Engineer: The surface to be covered is a patch of helices and connecting loops on an XRE family transcriptional regulator from Bacilli. The binder is an antibody Fv, with its heavy chain (HC) and light chain (LC) each numbered sequentially.

Target: MYSKEYSHAAIIAQNIKKYLSENKMLQKELAERVGIAPSTMTDYLKLRSRPSHGVIQKMADVFGVAKSDIDTTYKIEETQSLETMIDSASLFEEVKIDEEDRVAIKDLIRVYFLNKHQ

Starting Fv: VH: QVQLLQSGAELVRPGASVTLSCKASGYTFTSSRIHWVKQTPVRGLDWIGAFNIADGFMASNQKVKGRAILTADKSSSTAYMELRSLTSEDSAVYYCTRDDADADFEVWGTGTTVTVSS VL: DVLMTQTPLSLPVSLGGQASISCRSSQSLLDLDGDDELEWYLQKPGQSPKLLIYKASNRFSGVPDRFSGSGSGTDFTLKISRVETEDLGVYYCFQDEHPVATFGGGTKLEIK

A model of the two together, with the target as the first chain:
């Protein structure tokens, strides 16, 4: 079993390699554009270290992608929208929720948020 | 000069734990990673894992299944590997080695023989 | 894991002769910069391993020019010309281009 940090580093390294290939970019070129040593880039790709959040952001800027495309663990912060949670709900306090209920609940929530900043 | 000095031979019983030490000198300890390599006559050299001194990042081989705990004490420039739940399959010589930006394993420790015997 | 297969397992040679050791990897070791991330180590009897070759063909500092590495991708060779007694021991190839880092099974160089 790999540690949680090792698995996280592996995901990041795999995505960096993916974007290097898609952009036909050398790993030393990415290192230069991000402002890190070529040896530091090698460390990230060989799972000897994990890039910081700031370094990941710079790589994302270079590739023209989001930070969450490189480090998919930031997609955990992608909260389930309240709409998605309501769409998947089947029970509330032992009462079955049908599609008409979901529409009504969504409308109540919309009214709440429309009035919240008044 | 760069040196890695390892602790002396260990004779331990099955089911026990052992902690091996690797004292570094002649370079900036906190700027490096310490790797651990197992050697047996049958399988030769097997990479066990690595510990990044600067950020505490640990990687380990799936074969040890979380039984290896890699740490370091910055104040004494010493890396440690604790290997738990020992079996006869853990009888081996264990090396520590430092990776370097130019090549992976330029400097090796002296090795520690671990014998697991009932 | 990347499998590293060395041949031969044992290689008897005459002093002054030439030795050739093969290492094959189950996946390409070529990185995106075009470098082959393969290393060769020698472990002499009773000693720790020592680095000989890095990036498939570059001799490490202090390594005699009798040692030469070649190959690319998945197929690599270490050649030793004019074998001397100090060259005896076990030779390992090594990769860490792909996690988890792996060694070859070793090739024992010995005198006939």
């Amino acid at each position: 079993m790999y540690s949680k940090e090792y698995s996280h580093a592996a995901i990041i390294a795999q995505n960096i390699k993916k974007y290097l290939s898609e952009n036909k970019m050398l790993q030393k070129e990415l290192a230069e554009r991000v402002g890190i040593a070529p040896s530091t880039m090698t460390d990230y790709l060989k799972l000897r270290s994990r890039p910081s959040h700031g370094v990941i952001q710079k790589m994302a800027d270079v590739f023209g992608v989001a930070k969450s495309d490189i480090d998919t663990t930031y997609k955990i912060e992608e909260t389930q929208s309240l709409e998605t949670m309501i769409d998947s709900a089947s029970l509330f306090e032992e009462v079955k929720i049908d599609e008409e209920d979901r529409v009504a609940i969504k409308d109540l929530i919309r009214v709440y948020f429309l009035n919240k900043h008044q | 000069q760069v040196q890695l000095l390892q602790s002396g031979a260990e004779l331990v019983r099955p089911g026990a734990s052992v902690t091996l030490s690797c004292k570094a000198s002649g370079y900036t300890f906190t700027s490096s990673r310490i790797h651990w390599v197992k050697q047996t006559p049958v399988r030769g050299l097997d990479w066990i894992g690595a510990f990044n001194i600067a950020d505490g990042f640990m990687a380990s081989n799936q074969k040890v299944k979380g039984r290896a705990i890699l740490t370091a004490d910055k104040s004494s420039s010493t890396a440690y590997m604790e290997l738990r739940s020992l079996t006869s399959e853990d009888s081996a010589v264990y090396y520590c080695t430092r990776d370097d930006a130019d090549a992976d394993f330029e400097v090796w420790g002296t090795g520690t023989t671990v014998t697991v015997s009932s | 894991d990347v499998l590293m297969t060395q041949t031969p397992l044992s290689l008897p040679v005459s002093l002054g002769g030439q030795a050739s050791i093969s290492c094959r990897s189950s996946q390409s070791l070529l990185d995106l910069d075009g470098d082959d991330e393969l290393e060769w180590y020698l472990q002499k009897p009773g000693q720790s391993p020592k680095l000989l070759i890095y990036k498939a063909s570059n001799r490490f500092s202090g390594v005699p020019d009798r040692f030469s590495g070649s190959g690319s991708g998945t197929d690599f060779t270490l050649k030793i010309s004019r074998v001397e007694t100090e060259d005896l021991g076990v030779y390992y190839c090594f990769q860490d281009e792909h996690p988890v880092a792996t060694f070859g099974g070793g090739t024992k160089l010995e005198i006939k």

How should I read the results?

Analyst: Every structure and binding effect here is a model prediction, so experiments could tell a different story. Each trial is compared with the parent sequence, the best design up to that point.

Engineer: What does HC N52R do, in CDR-H2?

Analyst: The starting Fv has no reliable placement on the target, so Asn52 has no known partners. The variant is predicted to bind worse and is dropped. Its placement is also uncertain, leaving no contacts to explain the result.

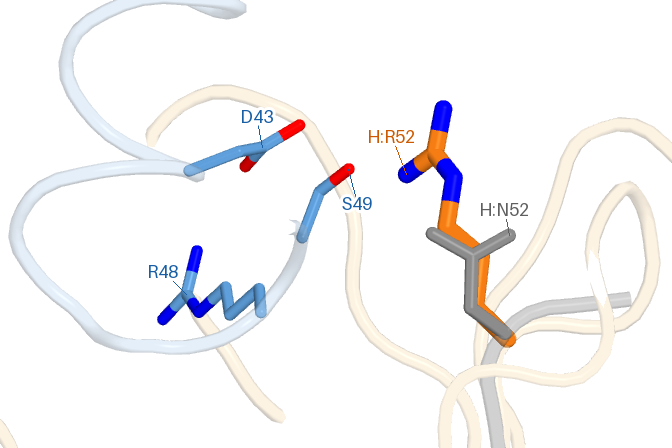
HC N52R is shown near target Asp43, Arg48 and Ser49, with the old side chain gray, the new one orange and target residues blue. Each close-up shows one of several predicted models, with close polar atoms joined by dashes; the text counts only contacts that most of the models share.

Engineer: And HC F57Q, in the same loop?

Analyst: Phe57 likewise has no assignable contacts. Predicted affinity is lower with glutamine, so phenylalanine stays. Losing an aromatic surface may matter, but the complex remains too uncertain to say.

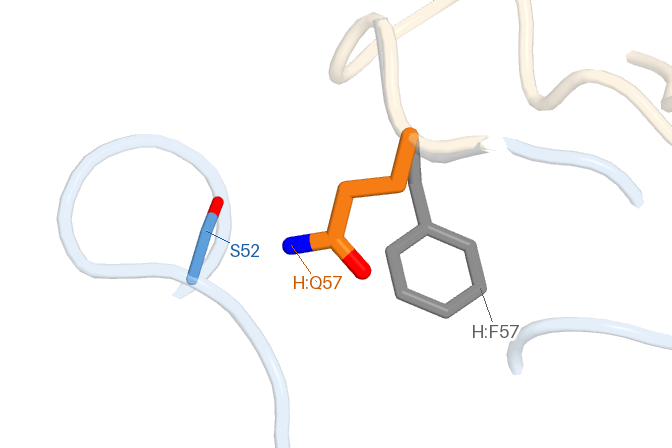
HC F57Q is shown near target Ser52, with the old binder overlaid on the new pose.

Engineer: What about LC D31Y, in CDR-L1?

Analyst: What Asp31 touches is unknown. Swapping its charge for a large ring is expected to hurt, and the parent sequence stands. Again no dependable structure suggests why.

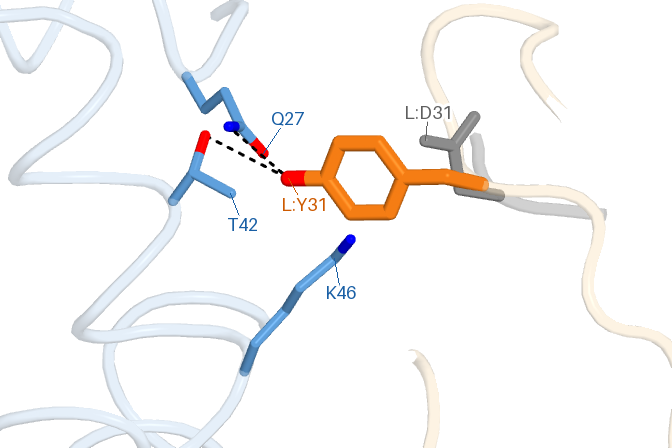
LC D31Y is shown near target Gln27, Thr42 and Lys46, with the old binder overlaid on the new pose.

Engineer: Suppose HC F57P and HC A59D go in together?

Analyst: Neither original CDR-H2 residue has established partners. The pair is predicted to diminish binding and is set aside. Proline restricts the backbone and aspartate adds charge, but with the placement unresolved I cannot blame either.

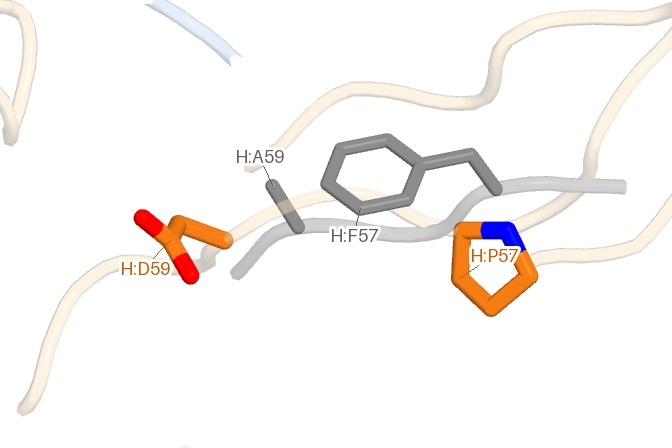
HC F57P and A59D are shown with the old binder overlaid on the new pose and no target residue close enough to draw.

Engineer: How does LC E97W fare, in CDR-L3?

Analyst: Glu97 has no defined contacts either. This design is predicted to bind far better and becomes the parent sequence. It now adopts a credible position, with Trp97 lying against target Lys17, Leu45 and Lys46 and hydrogen bonding to Lys17 through its backbone. Glutamate might seem the natural partner for lysines, but their long hydrocarbon stems, together with the leucine, probably offer a good seat for a broad ring.

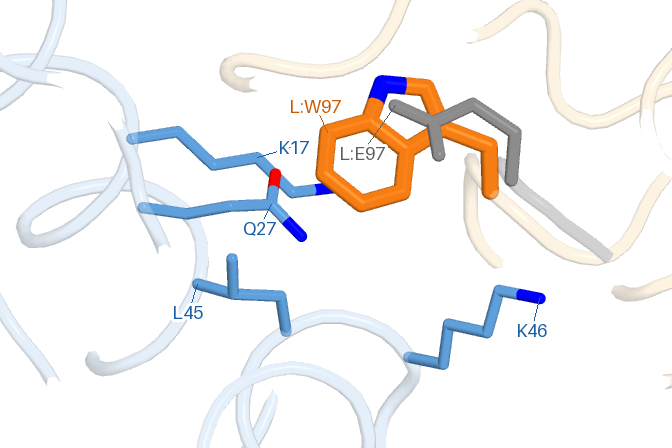
LC E97W is shown with target Lys17, Gln27, Leu45 and Lys46.

Engineer: What happens with HC D99G plus LC D31N?

Analyst: HC Asp99, in CDR-H3, forms a salt bridge with target Arg48, while LC Asp31 rests against target Gln27. The variant is expected to be a stronger binder, and both changes carry forward.

Gly99 makes no lasting contact, and Asn31 stays against Gln27. HC Asp55 gains a hydrogen bond to target Ser49, which HC Phe57 now also touches, while HC Asp104 loses its salt bridge to target Lys46. A better seating of CDR-H2 may outweigh the lost bridges, though neither change can take the credit alone.

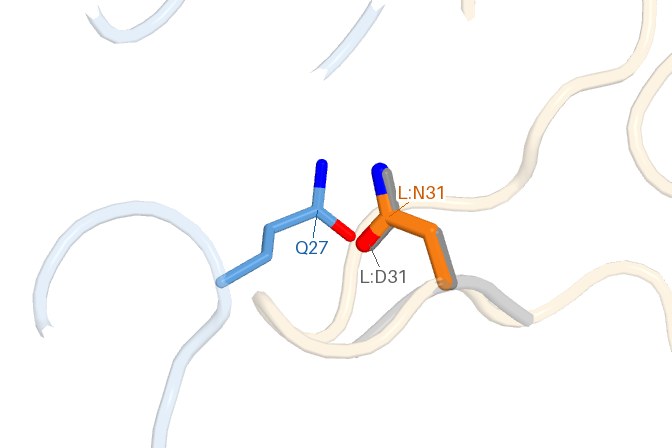
LC D31N is shown beside target Gln27.

Engineer: And HC R33K with LC E37D?

Analyst: HC Arg33, in CDR-H1, pairs with target Asp43 and leans on the like-charged Arg48. LC Glu37, in CDR-L1, lies along target Lys46 and pairs with its charge. Predicted affinity is about the same, so the parent sequence is kept.

Both salt bridges survive, and HC His35 and Phe57 gain contact with target Arg48 and Leu47, respectively. However, the shorter Asp37 no longer lies along Lys46, and LC Asn31, Leu32 and Trp97 each lose a contact. Gains on one chain may cancel losses on the other.

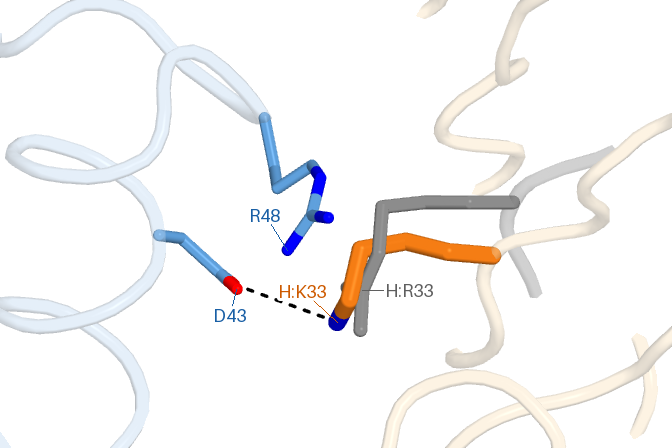
HC R33K is shown with target Asp43 and Arg48.

Engineer: What comes of HC D55Y and HC G56F?

Analyst: In CDR-H2, Asp55 hydrogen bonds to target Ser49, and Gly56 only grazes target Glu5. The two rings are expected to hurt and are not kept. Tyr55 touches Ser49 without that hydrogen bond, and Phe56 finds no consistent partner. HC Met58 gains a backbone hydrogen bond to target Ser3, but the loop may suit a small polar group and a flexible glycine better than bulk.

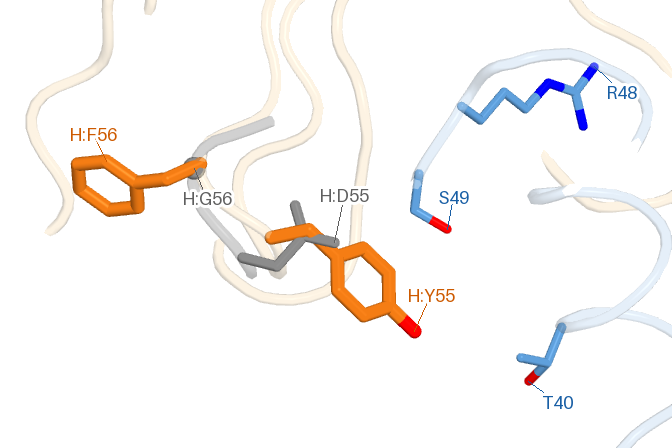
HC D55Y and G56F are shown with target Thr40, Arg48 and Ser49.

Engineer: How about HC A103M with LC L32I?

Analyst: HC Ala103, in CDR-H3, just brushes target Arg48. LC Leu32, in CDR-L1, sits against target Lys17, Leu20, Ser21 and Gln27, and its backbone hydrogen bonds to Gln27. This combination is predicted to bind worse and is discarded.

Met103 makes no stable contact. Ile32 keeps Leu20 and Gln27 and reaches Leu26, but gives up Lys17, Ser21 and a backbone-to-backbone hydrogen bond. LC Asp33 also loses its bond to the backbone of target Lys28. Isoleucine branches close to the main chain and may unsettle this loop, outweighing a few new HC contacts.

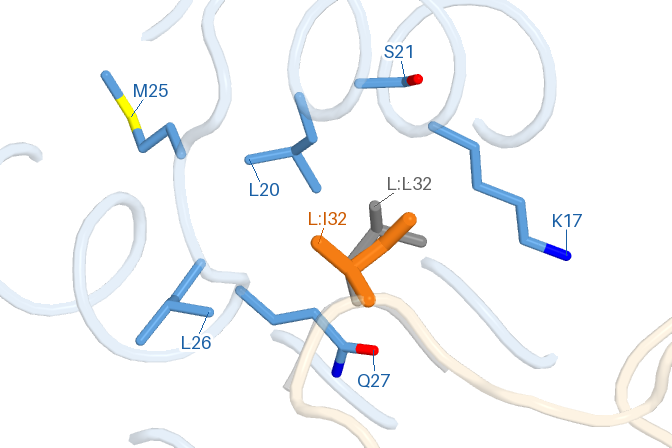
LC L32I is shown with target Lys17, Leu20, Ser21, Met25, Leu26 and Gln27.

Engineer: What is the effect of HC F57I and HC D104Y?

Analyst: Phe57 spans target Glu5, Ala9, Arg48, Ser49 and Arg50, and Asp104, in CDR-H3, forms a salt bridge with Arg48. Predicted affinity is far lower, so both originals stay.

Ile57 reaches only Glu5 and Tyr6, and Tyr104 holds nothing consistently. HC Arg33 trades its bridge to Asp43 for bonds to the target backbone, and HC Asp55 lets go of Ser49. The grip around Arg48 probably depends on a flat ring, an opposing charge, or both.

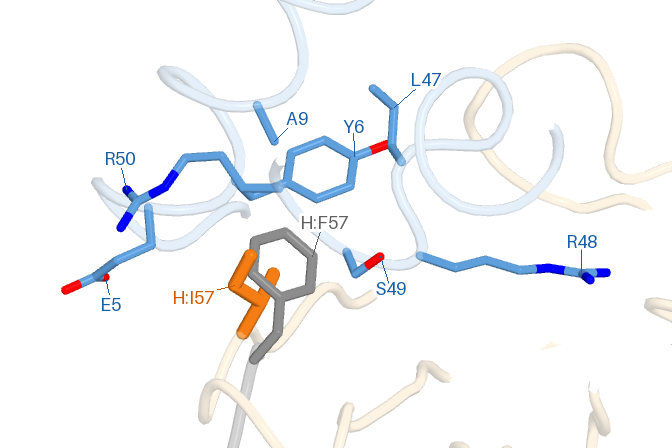
HC F57I is shown with target Glu5, Tyr6, Ala9 and Leu47 through Arg50.

Engineer: And HC D55G together with LC E37T?

Analyst: These remove the acids that engage target Ser49 and Lys46, respectively. The result is expected to be a much weaker binder and is not carried forward. Neither replacement holds the target, and LC Asn31 and Leu32 lose contacts at Gln27 and Ser21. Two polar anchors vanish at once, which likely explains the drop, though their shares cannot be separated.

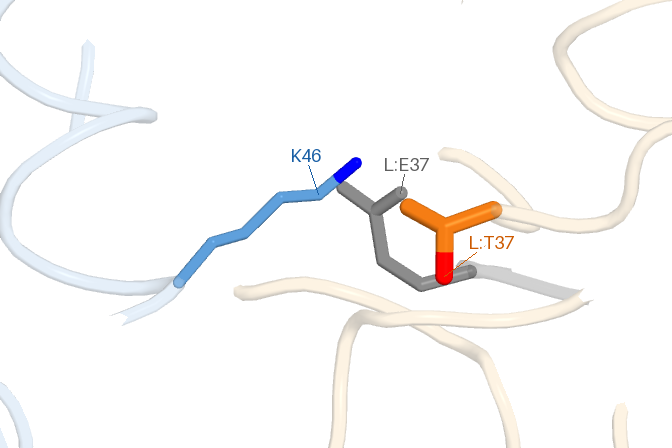
LC E37T is shown beside target Lys46.

Engineer: What about HC R33K paired with LC L32F?

Analyst: HC Arg33 still bridges to target Asp43 beside Arg48, and LC Leu32 covers target Lys17, Leu20, Ser21 and Gln27. The pair is predicted to boost binding and joins the parent sequence.

Lys33 keeps the bridge and fits against both Asp43 and Arg48, and HC His35 again meets Arg48. Phe32 covers the same four residues as leucine, retaining one of the backbone hydrogen bonds to Gln27. The ring may fill that patch more fully, and lysine may crowd Arg48 less. R33K gave no net gain alongside E37D, so the credit remains uncertain.

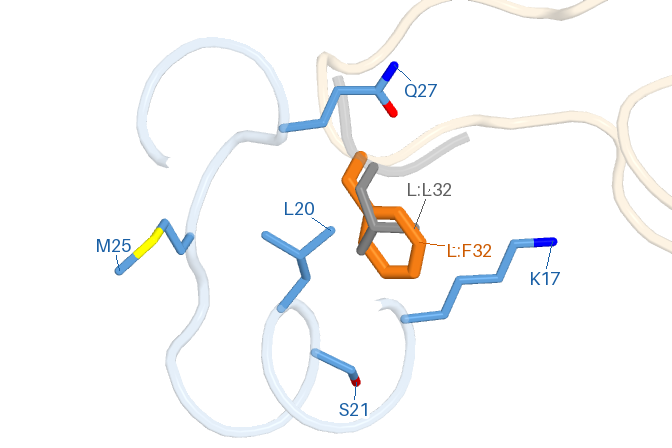
LC L32F is shown with target Lys17, Leu20, Ser21, Met25 and Gln27.

Engineer: How do LC F32G and LC D33L turn out?

Analyst: Phe32 occupies that patch, while its neighbor Asp33 rests on target Gln27 and Lys28 and hydrogen bonds to their backbone. The variant is predicted to bind far worse and is rejected. The Fv no longer has a reliable placement at all. Glycine offers no side chain to bury and leucine's side chain cannot hydrogen bond, so this stretch of CDR-L1 probably anchors the complex.

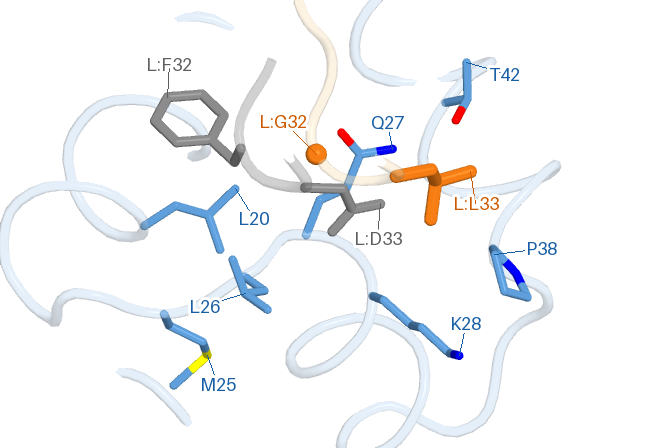
LC F32G and D33L are shown with target Leu20, Met25 through Lys28, Pro38 and Thr42.

Engineer: And HC G56D with HC G99D?

Analyst: Neither glycine makes a lasting contact. Predicted affinity is essentially unchanged, and the parent sequence stays. Asp56 finds no partner, Asp99 restores its salt bridge to target Arg48, and HC Asp104 regains target Lys46. Extra bridges need not add up, perhaps because charged groups must shed water to form them.

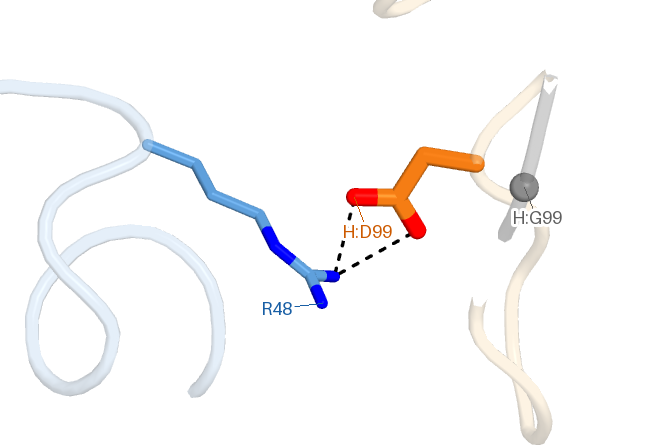
HC G99D is shown beside target Arg48.

Engineer: Which design comes out best overall?

Analyst: The one carrying HC R33K and D99G with LC D31N, L32F and E97W. It is predicted to bind far better than the start, with a confidently modelled interface.

Final Fv: VH: QVQLLQSGAELVRPGASVTLSCKASGYTFTSSKIHWVKQTPVRGLDWIGAFNIADGFMASNQKVKGRAILTADKSSSTAYMELRSLTSEDSAVYYCTRGDADADFEVWGTGTTVTVSS VL: DVLMTQTPLSLPVSLGGQASISCRSSQSLLNFDGDDELEWYLQKPGQSPKLLIYKASNRFSGVPDRFSGSGSGTDFTLKISRVETEDLGVYYCFQDWHPVATFGGGTKLEIK

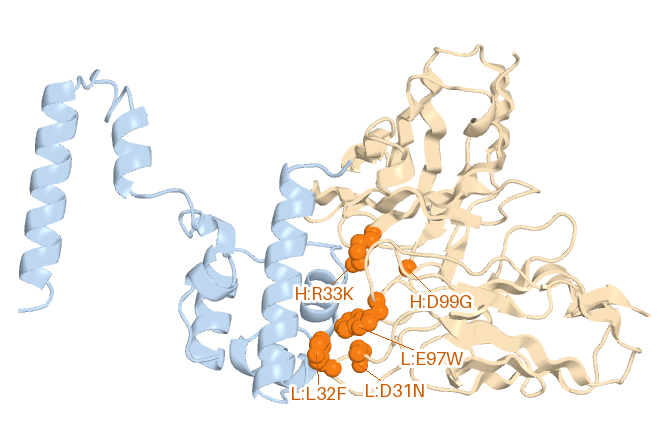
The final complex is shown with the target pale blue, the binder pale orange and side chains that differ from the start as orange spheres.

Engineer: So what does this target want from a binder?

Analyst: The predictions favor aromatic rings at three places: LC Trp97 against target Lys17, Leu45 and Lys46; LC Phe32 against Lys17, Leu20, Ser21 and Gln27; and HC Phe57 between the Glu5 helix and the Arg48 loop. Only the tryptophan's benefit is isolated by a single change.

Around them, the predictions favor matched polar groups. LC Glu37 pairs with target Lys46, HC Asp104 with Arg48, LC Asp96 with both, and HC Lys33 with Asp43. HC Asp55 hydrogen bonds to Ser49, and LC Asp33 to the backbone of Gln27 and Lys28.

They argue against stripping those acids, putting glycine or isoleucine at LC 32, shrinking HC Phe57, or adding bulk at HC 56 or 103, where it finds no partner. Most of those warnings come from paired changes, so they are less certain for any single position.